Eighteen is a count; avoid in title.

A nanobody against ZraR, substitution by substitution

The surface of ZraR that this nanobody covered ran from one helix, across a loop and a short strand, to another helix near the end of the chain. ZraR is a transcriptional regulatory protein, here from the Burkholderia cepacia complex. All structures and outcomes were computed rather than measured, with a prediction of the interface deciding each comparison.

The target sequence: MRSLGGEAREFASGPAFLASDVVSRTGCLICDLQMPEMDGLEVLAEMEARSLHIPTLLVTAFVSARASERVRASTALCLLEKPIDAQELEGWLARALGYG

The starting nanobody: DVQLVESGGGLVQPGGSLRLSCAASGRTSSAYSMGWFRQAPGKEREFVVAINWDGSTKDAVSLEGRFTISRDNAKNTVYLQINSLRPEDTAVYYCASSRAVAKYPQPEGRFYSYWGQGTLVTVSS

Predicted starting complex, target first:
């Protein structure tokens, strides 16, 4: 899980990110869909409950129709399959951060 | 890792129709977004139409709905149906695929990492 804003920060879990001092200044979140304790969609739901609208890129080892449907129903921008293609990541980051 | 092969191009008369195919092989998934782009001689590549995993589509407004994408997941194939062909539709048509699921079909080439070799469509009177 990686928070992007003025600087890059890494977090081992959703709860660690949500409790951190960077939550209110995060410009883009890169978050695994499957995580212990709190999955990436649960992190998104908690951010929405706090009225935090952070552009989020979800990441997974395997894309499936079920995962795609859950992502469509969420506020995430996309779901990227590992290993992540650098060109596609750059494009999504530019959109999330407002650079392009 | 994903290979895309377009086919079905050729010489057609104005007002005619043509169906292009794009066969995918290697690491494929019905969840990946796919699209069609084209490039006329001396012009930049332009977006034609894209399809998402859920069957939703987006087409270039300038093409006036004459281009329709469809997908056959059992065959790992996408199609481009081109109707009411005009001389300005003469171009090399490229199939493209990503390894991402976007919330909406993406009209920009930067979101597609895999490209076919292209198939030539020539429209002449």
């Amino acid at each position: 899980m990686r928070s992007l804003g003025g600087e890059a920060r890494e977090f081992a879990s959703g709860p660690a990110f949500l409790a951190s001092d960077v939550v209110s200044r995060t410009g883009c979140l890169i978050c695994d869909l499957q995580m212990p304790e709190m999955d990436g969609l649960e992190v998104l739901a908690e951010m929405e409950a706090r009225s935090l609208h952070i552009p989020t890129l979800l990441v997974t080892a395997f894309v499936s129709a079920r995962a795609s449907e859950r992502v469509r129903a969420s506020t995430a921008l996309c779901l990227l399959e590992k290993p992540i293609d650098a060109q596609e990541l750059e494009g999504w980051l530019a959109r999330a951060l407002g650079y392009g | 890792d994903v290979q895309l092969v377009e086919s079905g191009g050729g010489l057609v008369q104005p007002g005619g129709s043509l169906r292009l195919s794009c066969a995918a092989s290697g690491r494929t998934s019905s969840a990946y977004s796919m699209g069609w782009f084209r490039q006329a001689p001396g012009k930049e590549r332009e977006f034609v139409v894209a399809i998402n995993w859920d069957g939703s589509t987006k087409d270039a407004v300038s093409l006036e709905g004459r281009f329709t994408i469809s997908r056959d997941n059992a065959k790992n194939t996408v199609y481009l149906q081109i109707n009411s062909l005009r001389p300005e539709d003469t171009a090399v048509y490229y199939c493209a695929s990503s390894r991402a699921v976007a919330k909406y079909p993406q009209p920009e080439g930067r979101f597609y990492s895999y490209w076919g070799q292209g198939t030539l469509v020539t429209v002449s009177s």

Numbering runs sequentially along each chain and follows no antibody scheme. Most starting contacts came from the binder's third binding loop, CDR3, with others from CDR1 and CDR2. Each trial altered the working design, meaning the best binder so far, which at first was the starting nanobody.

Bearing Ser97 to Asn and Phe111 to Tyr, both in CDR3, the binder was predicted to bind less strongly. Phe111 had rested against the target's Gly91, Trp92 and Arg95, and tyrosine no longer reached Arg95. Asn97 gave up serine's faint touch on target Glu88. The binder's Glu108 also lost its salt bridge to Arg95, and its Arg99 lost backbone hydrogen bonds to target Glu81 and Glu88. The starting design stayed.

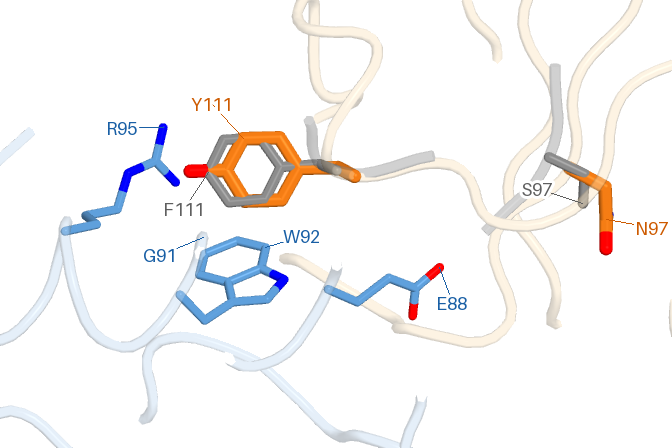
Phe111 to Tyr and Ser97 to Asn beside target Glu88, Gly91, Trp92 and Arg95, with old side chains in gray, new ones in orange and target residues in blue. Dashes in these pictures mark polar contacts in a single prediction; the discussion ignores those that don't recur across predictions.

Ser29 to Arg in CDR1 and Gly109 to Asp in CDR3, set against the working design, came out about equivalent in predicted binding. Where serine had no lasting contact, Arg29 lay against target Phe62 and formed a salt bridge with Glu81. Asp109, like glycine, only grazed target Gln87. Exposed salt bridges often gain little over contact with water, which may explain the flat result. Neither substitution was kept.

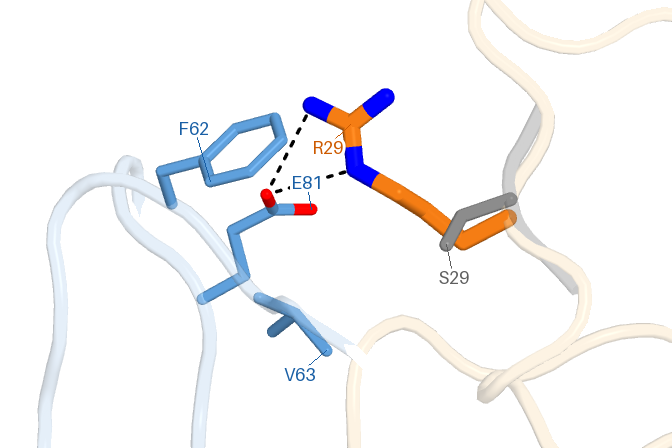
Ser29 to Arg near target Phe62, Val63 and Glu81.

The next trial paired Lys103 to Arg with Ser113 to Asn in CDR3, and predicted affinity improved. Lysine had hydrogen-bonded to the backbone of target Ser74. Arginine kept that bond, added one to the backbone of Ala76, and settled against Leu77, pairing with it backbone to backbone. Its broad guanidinium group plausibly suited this loop's exposed carbonyls. Asn113 kept a hydrogen bond to target Glu88 but gave up serine's contacts with Asp85. The pair went into the working design.

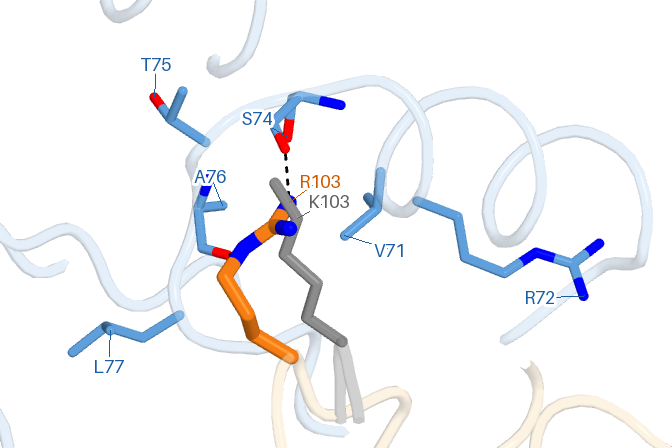
Lys103 to Arg along the target stretch from Val71 to Leu77.

Arg99 to Leu with Gln106 to Tyr appeared very detrimental to predicted binding, and the complex could not be modelled with confidence. Arg99 had hydrogen-bonded to the backbone of target Pro83, while Gln106 lay against Trp92 and Arg95 and hydrogen-bonded to the latter. Leucine has no polar side chain and tyrosine is much bulkier than glutamine, so either could have been responsible. Both were dropped.

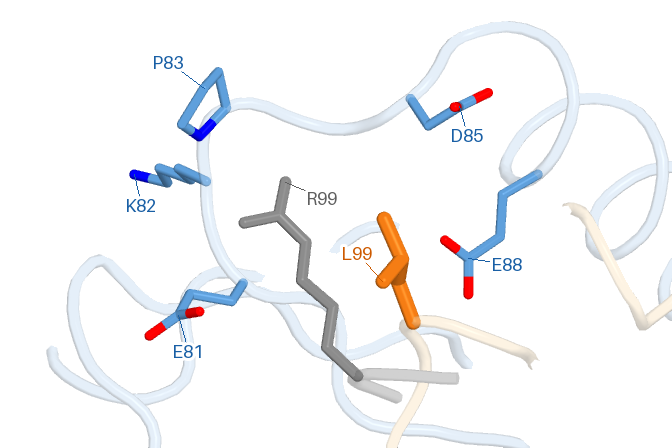
Arg99 to Leu near target Glu81, Lys82, Pro83, Asp85 and Glu88.

Versus the working design, a binder with Ala100 to Pro and Phe111 to Leu was predicted to bind worse. Pro100 pressed against target Leu80, Glu88 and Trp92, where alanine had made only glancing contacts. Leu111 held the target's Gly91 and Trp92 but missed Arg95, and the binder's Arg110 came away from target Gln87 and Gly91. Proline's rigid ring may have reshaped the loop, though the pairing left the cause open. The working design stood.

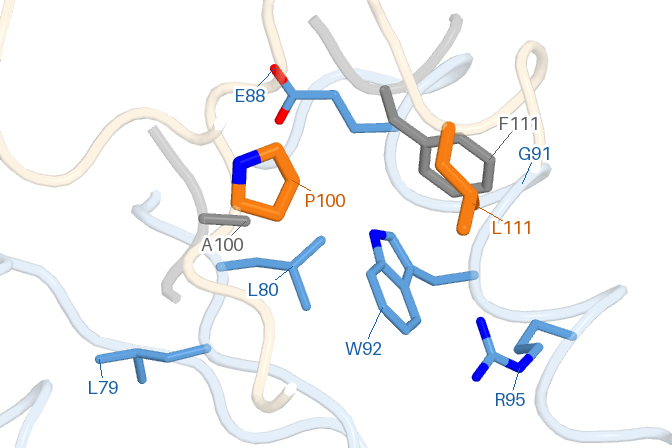
Phe111 to Leu and Ala100 to Pro among target Leu79, Leu80, Glu88, Gly91, Trp92 and Arg95.

Following Ala100 to Phe and Arg103 to Tyr, the complex was predicted to be far less stable, with no reliable placement of the binder. Phenylalanine put a large ring where alanine had just skimmed target Leu79, Leu80 and Glu88. Tyrosine replaced the side chain that had bonded to the backbone of target Ser74 and Ala76. Crowding and lost hydrogen bonds were both plausible causes, and neither substitution survived.

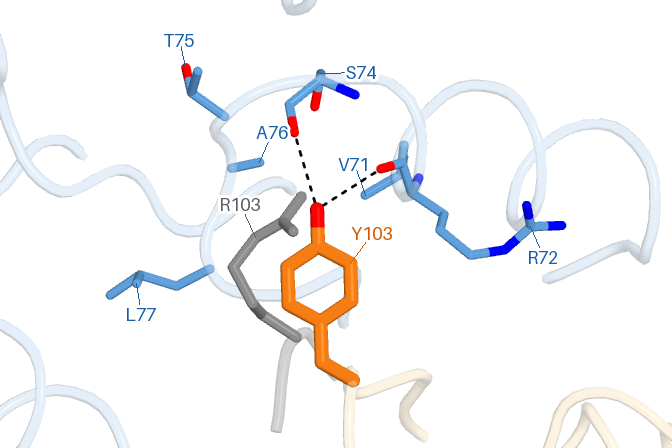
Arg103 to Tyr beside target Arg72, Ser74, Ala76 and Leu77.

With Arg99 to Lys and Tyr104 to Pro, the binder was expected to hold the target less strongly. Lys99 leaned on target Glu81 in place of arginine's hydrogen bond to the Pro83 backbone, and Pro104 lost tyrosine's light contact with target Arg95. Next door, the binder's Arg103 let go of target Ser74 and moved close to Arg72, a like charge. That disturbance may have mattered, and the pair was set aside.

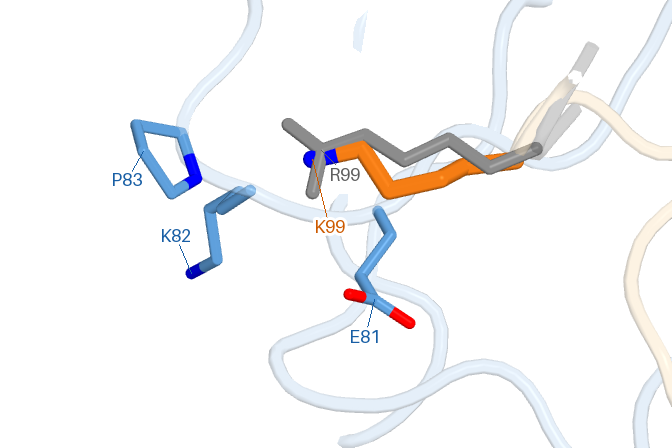
Arg99 to Lys near target Glu81, Lys82 and Pro83.

Gln106 to Asp and Arg110 to His, compared with the working design, gave far weaker predicted binding. Gln106 had engaged target Trp92 and Arg95, and Arg110 had lain across Gln87 and Gly91. Neither replacement held a lasting contact. Aspartate might seem a natural partner for Arg95, but both new side chains were shorter and perhaps could not reach the helix. Both were discarded.

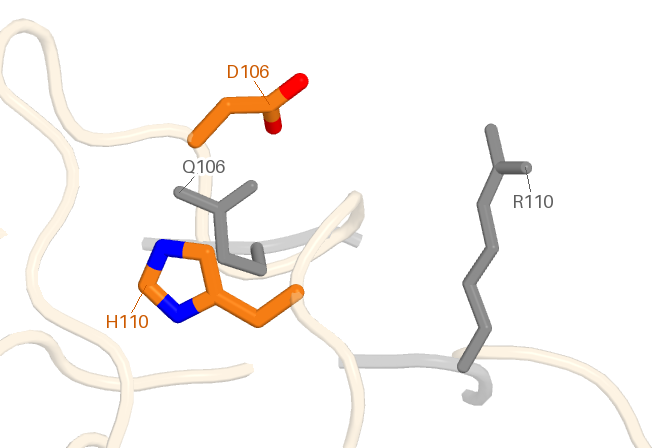
Arg110 to His and Gln106 to Asp, with the old binder laid onto the new pose and no target residue close enough to be drawn.

When Pro105 to Asn was combined with Phe111 to Asn, predicted affinity fell sharply and no dependable complex emerged. Pro105 had only brushed target Arg95, though it may have stiffened CDR3. Phe111 had covered target Gly91, Trp92 and Arg95, a patch that a small polar amide would probably shield poorly. The working design was unchanged.

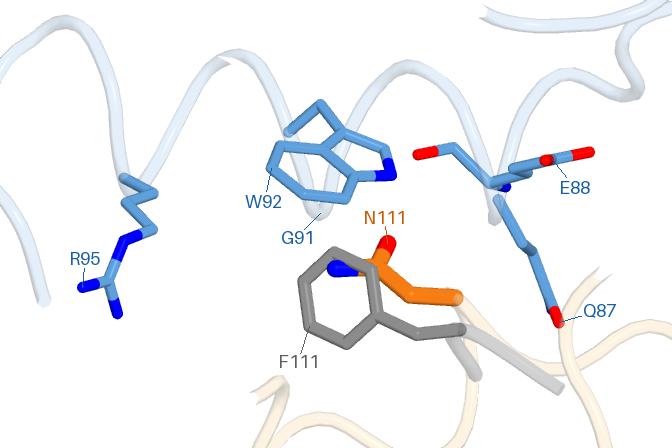
Phe111 to Asn facing target Gln87, Glu88, Gly91, Trp92 and Arg95.

Ala31 to Leu in CDR1 with Val101 to Leu in CDR3 appeared beneficial to predicted binding. Leu101 kept valine's contacts with target Ser68 and Arg72 and its backbone pairing with Leu79, while its side-chain packing shifted from Leu79 to Val71. Leu31 made no lasting contact, although the neighbouring Tyr32 gained contacts with target Val63 and Ser68. Leucine's longer reach into the space between helix and strand was a plausible reason, but was not tested alone. Both were carried forward.

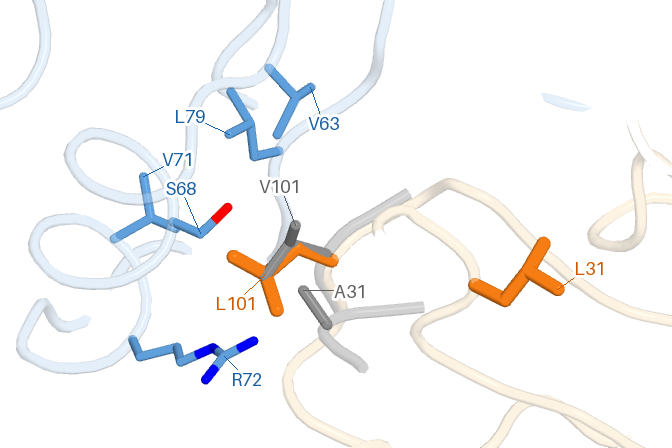
Val101 to Leu and Ala31 to Leu near target Val63, Ser68, Val71, Arg72 and Leu79.

Relative to the working design, Arg110 to Tyr with Phe111 to Ile was predicted to bind far worse. Tyr110 covered target Gln87 and Gly91 as arginine had. Ile111 retained Gly91 and Trp92 but lost Arg95, and the binder's Tyr32 slipped off target Val63. Isoleucine branches close to the backbone and may have fitted awkwardly, yet these modest shifts did not explain so large a drop. Neither was retained.

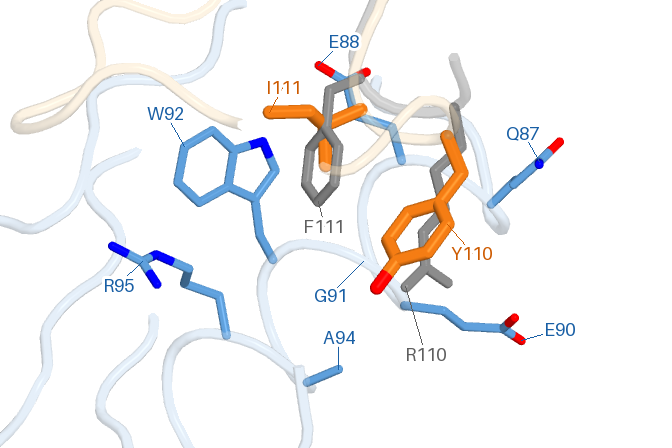
Arg110 to Tyr and Phe111 to Ile against the target helix from Gln87 to Arg95.

Following Tyr32 to Gln in CDR1 and Phe111 to Leu, the modelled complex was more stable. Gln32 surrendered tyrosine's contacts with target Val63 and Ser68 and merely brushed Arg72. Leu111 this time covered target Arg95 as well as Gly91 and Trp92, and the binder's Ala100 came to rest on Trp92. Since the same leucine had featured in a loss alongside Pro100, its value probably depended on the rest of the binder. Both substitutions joined the working design.

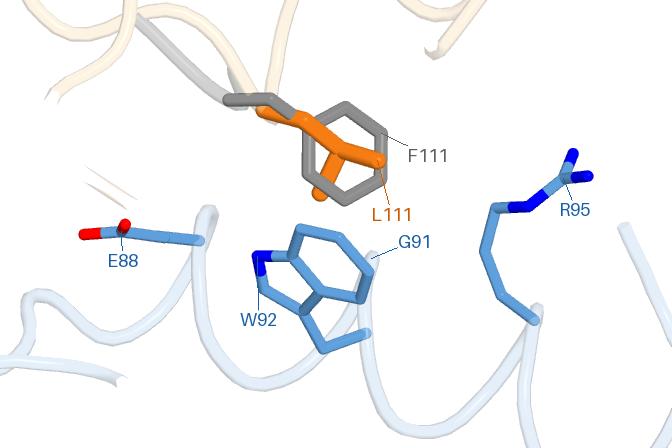
Phe111 to Leu beside target Glu88, Gly91, Trp92 and Arg95.

Carrying Leu101 to Tyr and Ala102 to Val, the binder was predicted to bind much less strongly and could not be placed with confidence. Leu101 had nestled among target Ser68, Val71, Arg72 and Leu79, with Ala102 against Trp92. Both replacements added bulk where the loop ran close to the target, so crowding seemed likely. They were rejected.

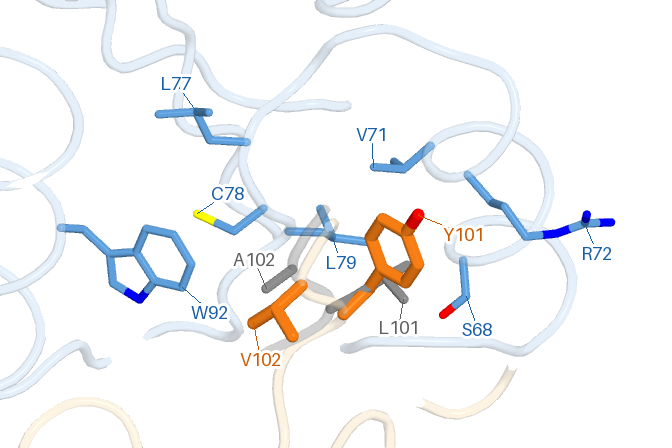
Leu101 to Tyr and Ala102 to Val near target Ser68, Val71, Arg72, Leu79 and Trp92.

Arg27 to Phe in CDR1 and Glu108 to Tyr in CDR3, weighed against the working design, gave weaker predicted binding. Phe27 lost arginine's slight contact with target Glu81. Tyr108 touched more than glutamate had, lying against target Arg95 and Gly100 and hydrogen-bonding to the latter's backbone. The contacts did not explain the decline, though each substitution removed a charge near an opposite one on the target. Neither was adopted.

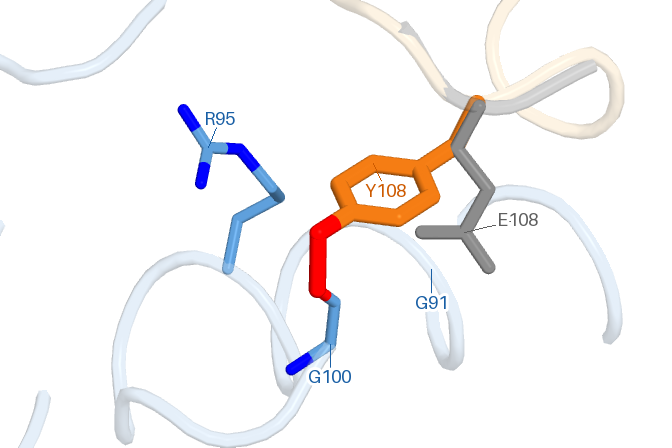
Glu108 to Tyr near target Gly91, Arg95 and Gly100.

Leu101 to Phe came next with Pro107 to Thr, and predicted affinity worsened greatly. Phe101 kept target Val71, Arg72 and Leu79, including the backbone pairing, but lost Ser68. Thr107 lacked proline's faint contact with target Arg95. The ring may have sat less well than leucine, or the loop may have needed proline's rigidity. The working design remained.

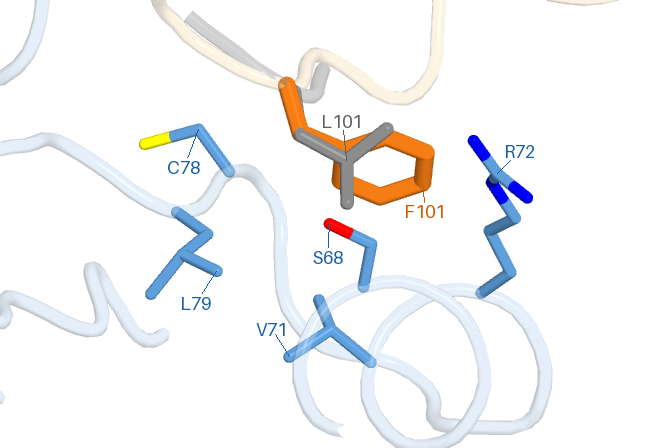
Leu101 to Phe among target Ser68, Val71, Arg72, Cys78 and Leu79.

Arg103 to Lys with Pro107 to Leu appeared strongly detrimental to modelled binding. Lys103 still held target Ser74 and Leu77, trading contact with Thr75 for a hydrogen bond to the Arg72 backbone. Leu107 reached target Trp92, but the binder's Gln106 lost both its contact with that residue and its hydrogen bond to Arg95. Leucine may have displaced its neighbour, although the return to lysine could also have contributed. Both were left behind.

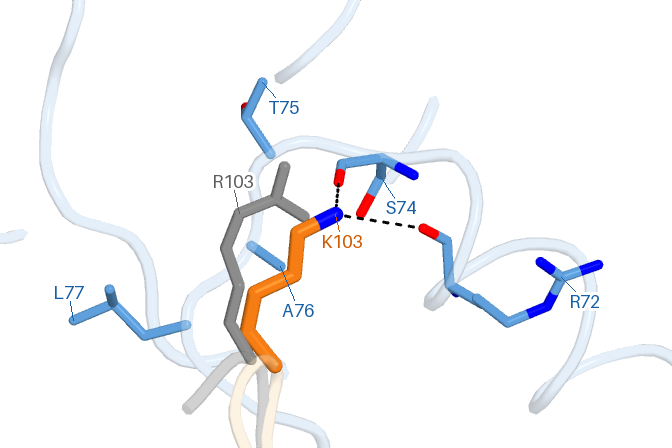
Arg103 to Lys beside target Arg72, Ser74, Thr75, Ala76 and Leu77.

Against the working design, Arg99 to Ile with Leu101 to Phe was predicted to bind much worse. Ile99 rested on target Glu81, which arginine had only grazed. Phe101 gained target Cys78 but again lost Ser68, and the binder's Ala100 left Trp92. Every aromatic tried at binder position 101 had accompanied a large drop, suggesting limited room, though each had a partner substitution. This pair was not kept.

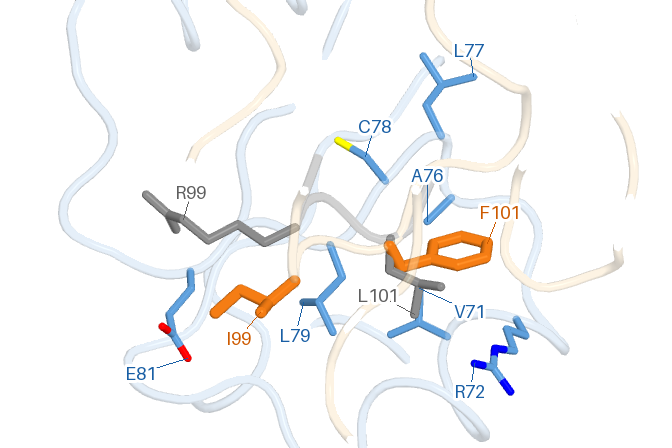
Leu101 to Phe and Arg99 to Ile near target Val71, Arg72, Cys78, Leu79 and Glu81.

After Ala100 to Pro and Ala102 to Thr, the complex was predicted to be much less stable, and its arrangement was uncertain. Both alanines had sat against target Trp92. Proline restricts the backbone and threonine adds a polar branch, so either might have spoiled that close approach. Neither entered the working design.

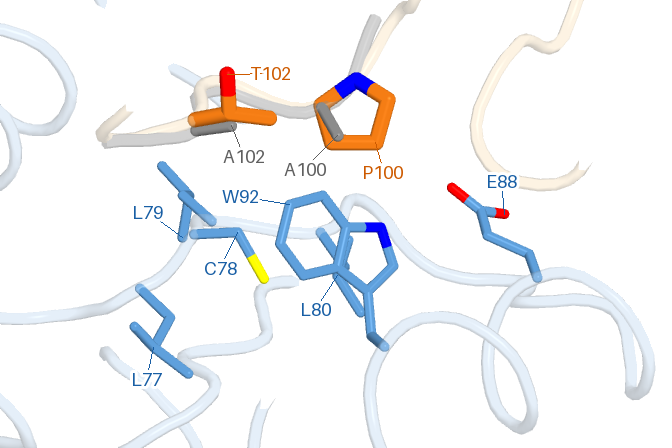
Ala100 to Pro and Ala102 to Thr near target Leu77, Leu79, Leu80, Glu88 and Trp92.

The best design overall therefore carried Ala31 to Leu, Tyr32 to Gln, Val101 to Leu, Lys103 to Arg, Phe111 to Leu and Ser113 to Asn. It was predicted to bind far better than the starting nanobody, with a confidently modelled interface.

Its sequence: DVQLVESGGGLVQPGGSLRLSCAASGRTSSLQSMGWFRQAPGKEREFVVAINWDGSTKDAVSLEGRFTISRDNAKNTVYLQINSLRPEDTAVYYCASSRALARYPQPEGRLYNYWGQGTLVTVSS

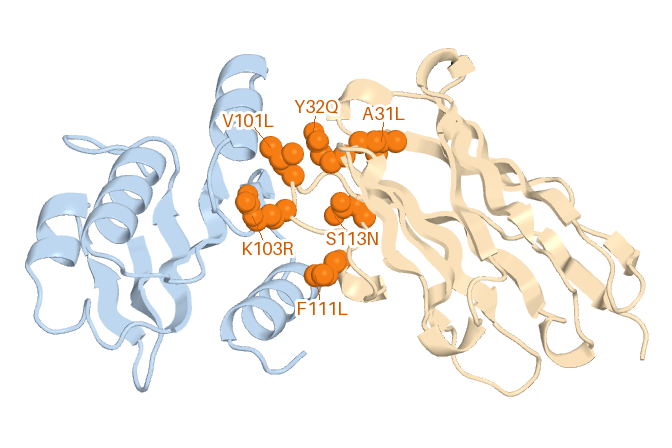
The whole final complex, with the target in pale blue, the binder in pale orange and side chains that differ from the start as orange spheres.

Because substitutions came in pairs, the preferences of single positions remained inferences. The predictions favored an interface carried by CDR3, with the binder's Trp53 in CDR2 resting on target Arg72. At binder position 101 they favored a medium aliphatic side chain, leucine, tucked against target Ser68, Val71 and Arg72 while its backbone paired with Leu79. They favored small alanines at 100 and 102 against target Trp92, and arginine at 103 to hydrogen-bond with the loop around target Ser74.

Along the target's final helix, the predictions favored a hydrophobic residue at binder position 111 that covered Arg95 as well as Gly91 and Trp92. Around it, Gln106 offered a polar group to target Arg95, Arg110 lay over Gly91 and Asn113 hydrogen-bonded to Glu88. They disfavored aromatics at binder position 101, anything larger than alanine at 100 or 102, and replacing Arg99, Gln106, Arg110 or the prolines at 105 and 107.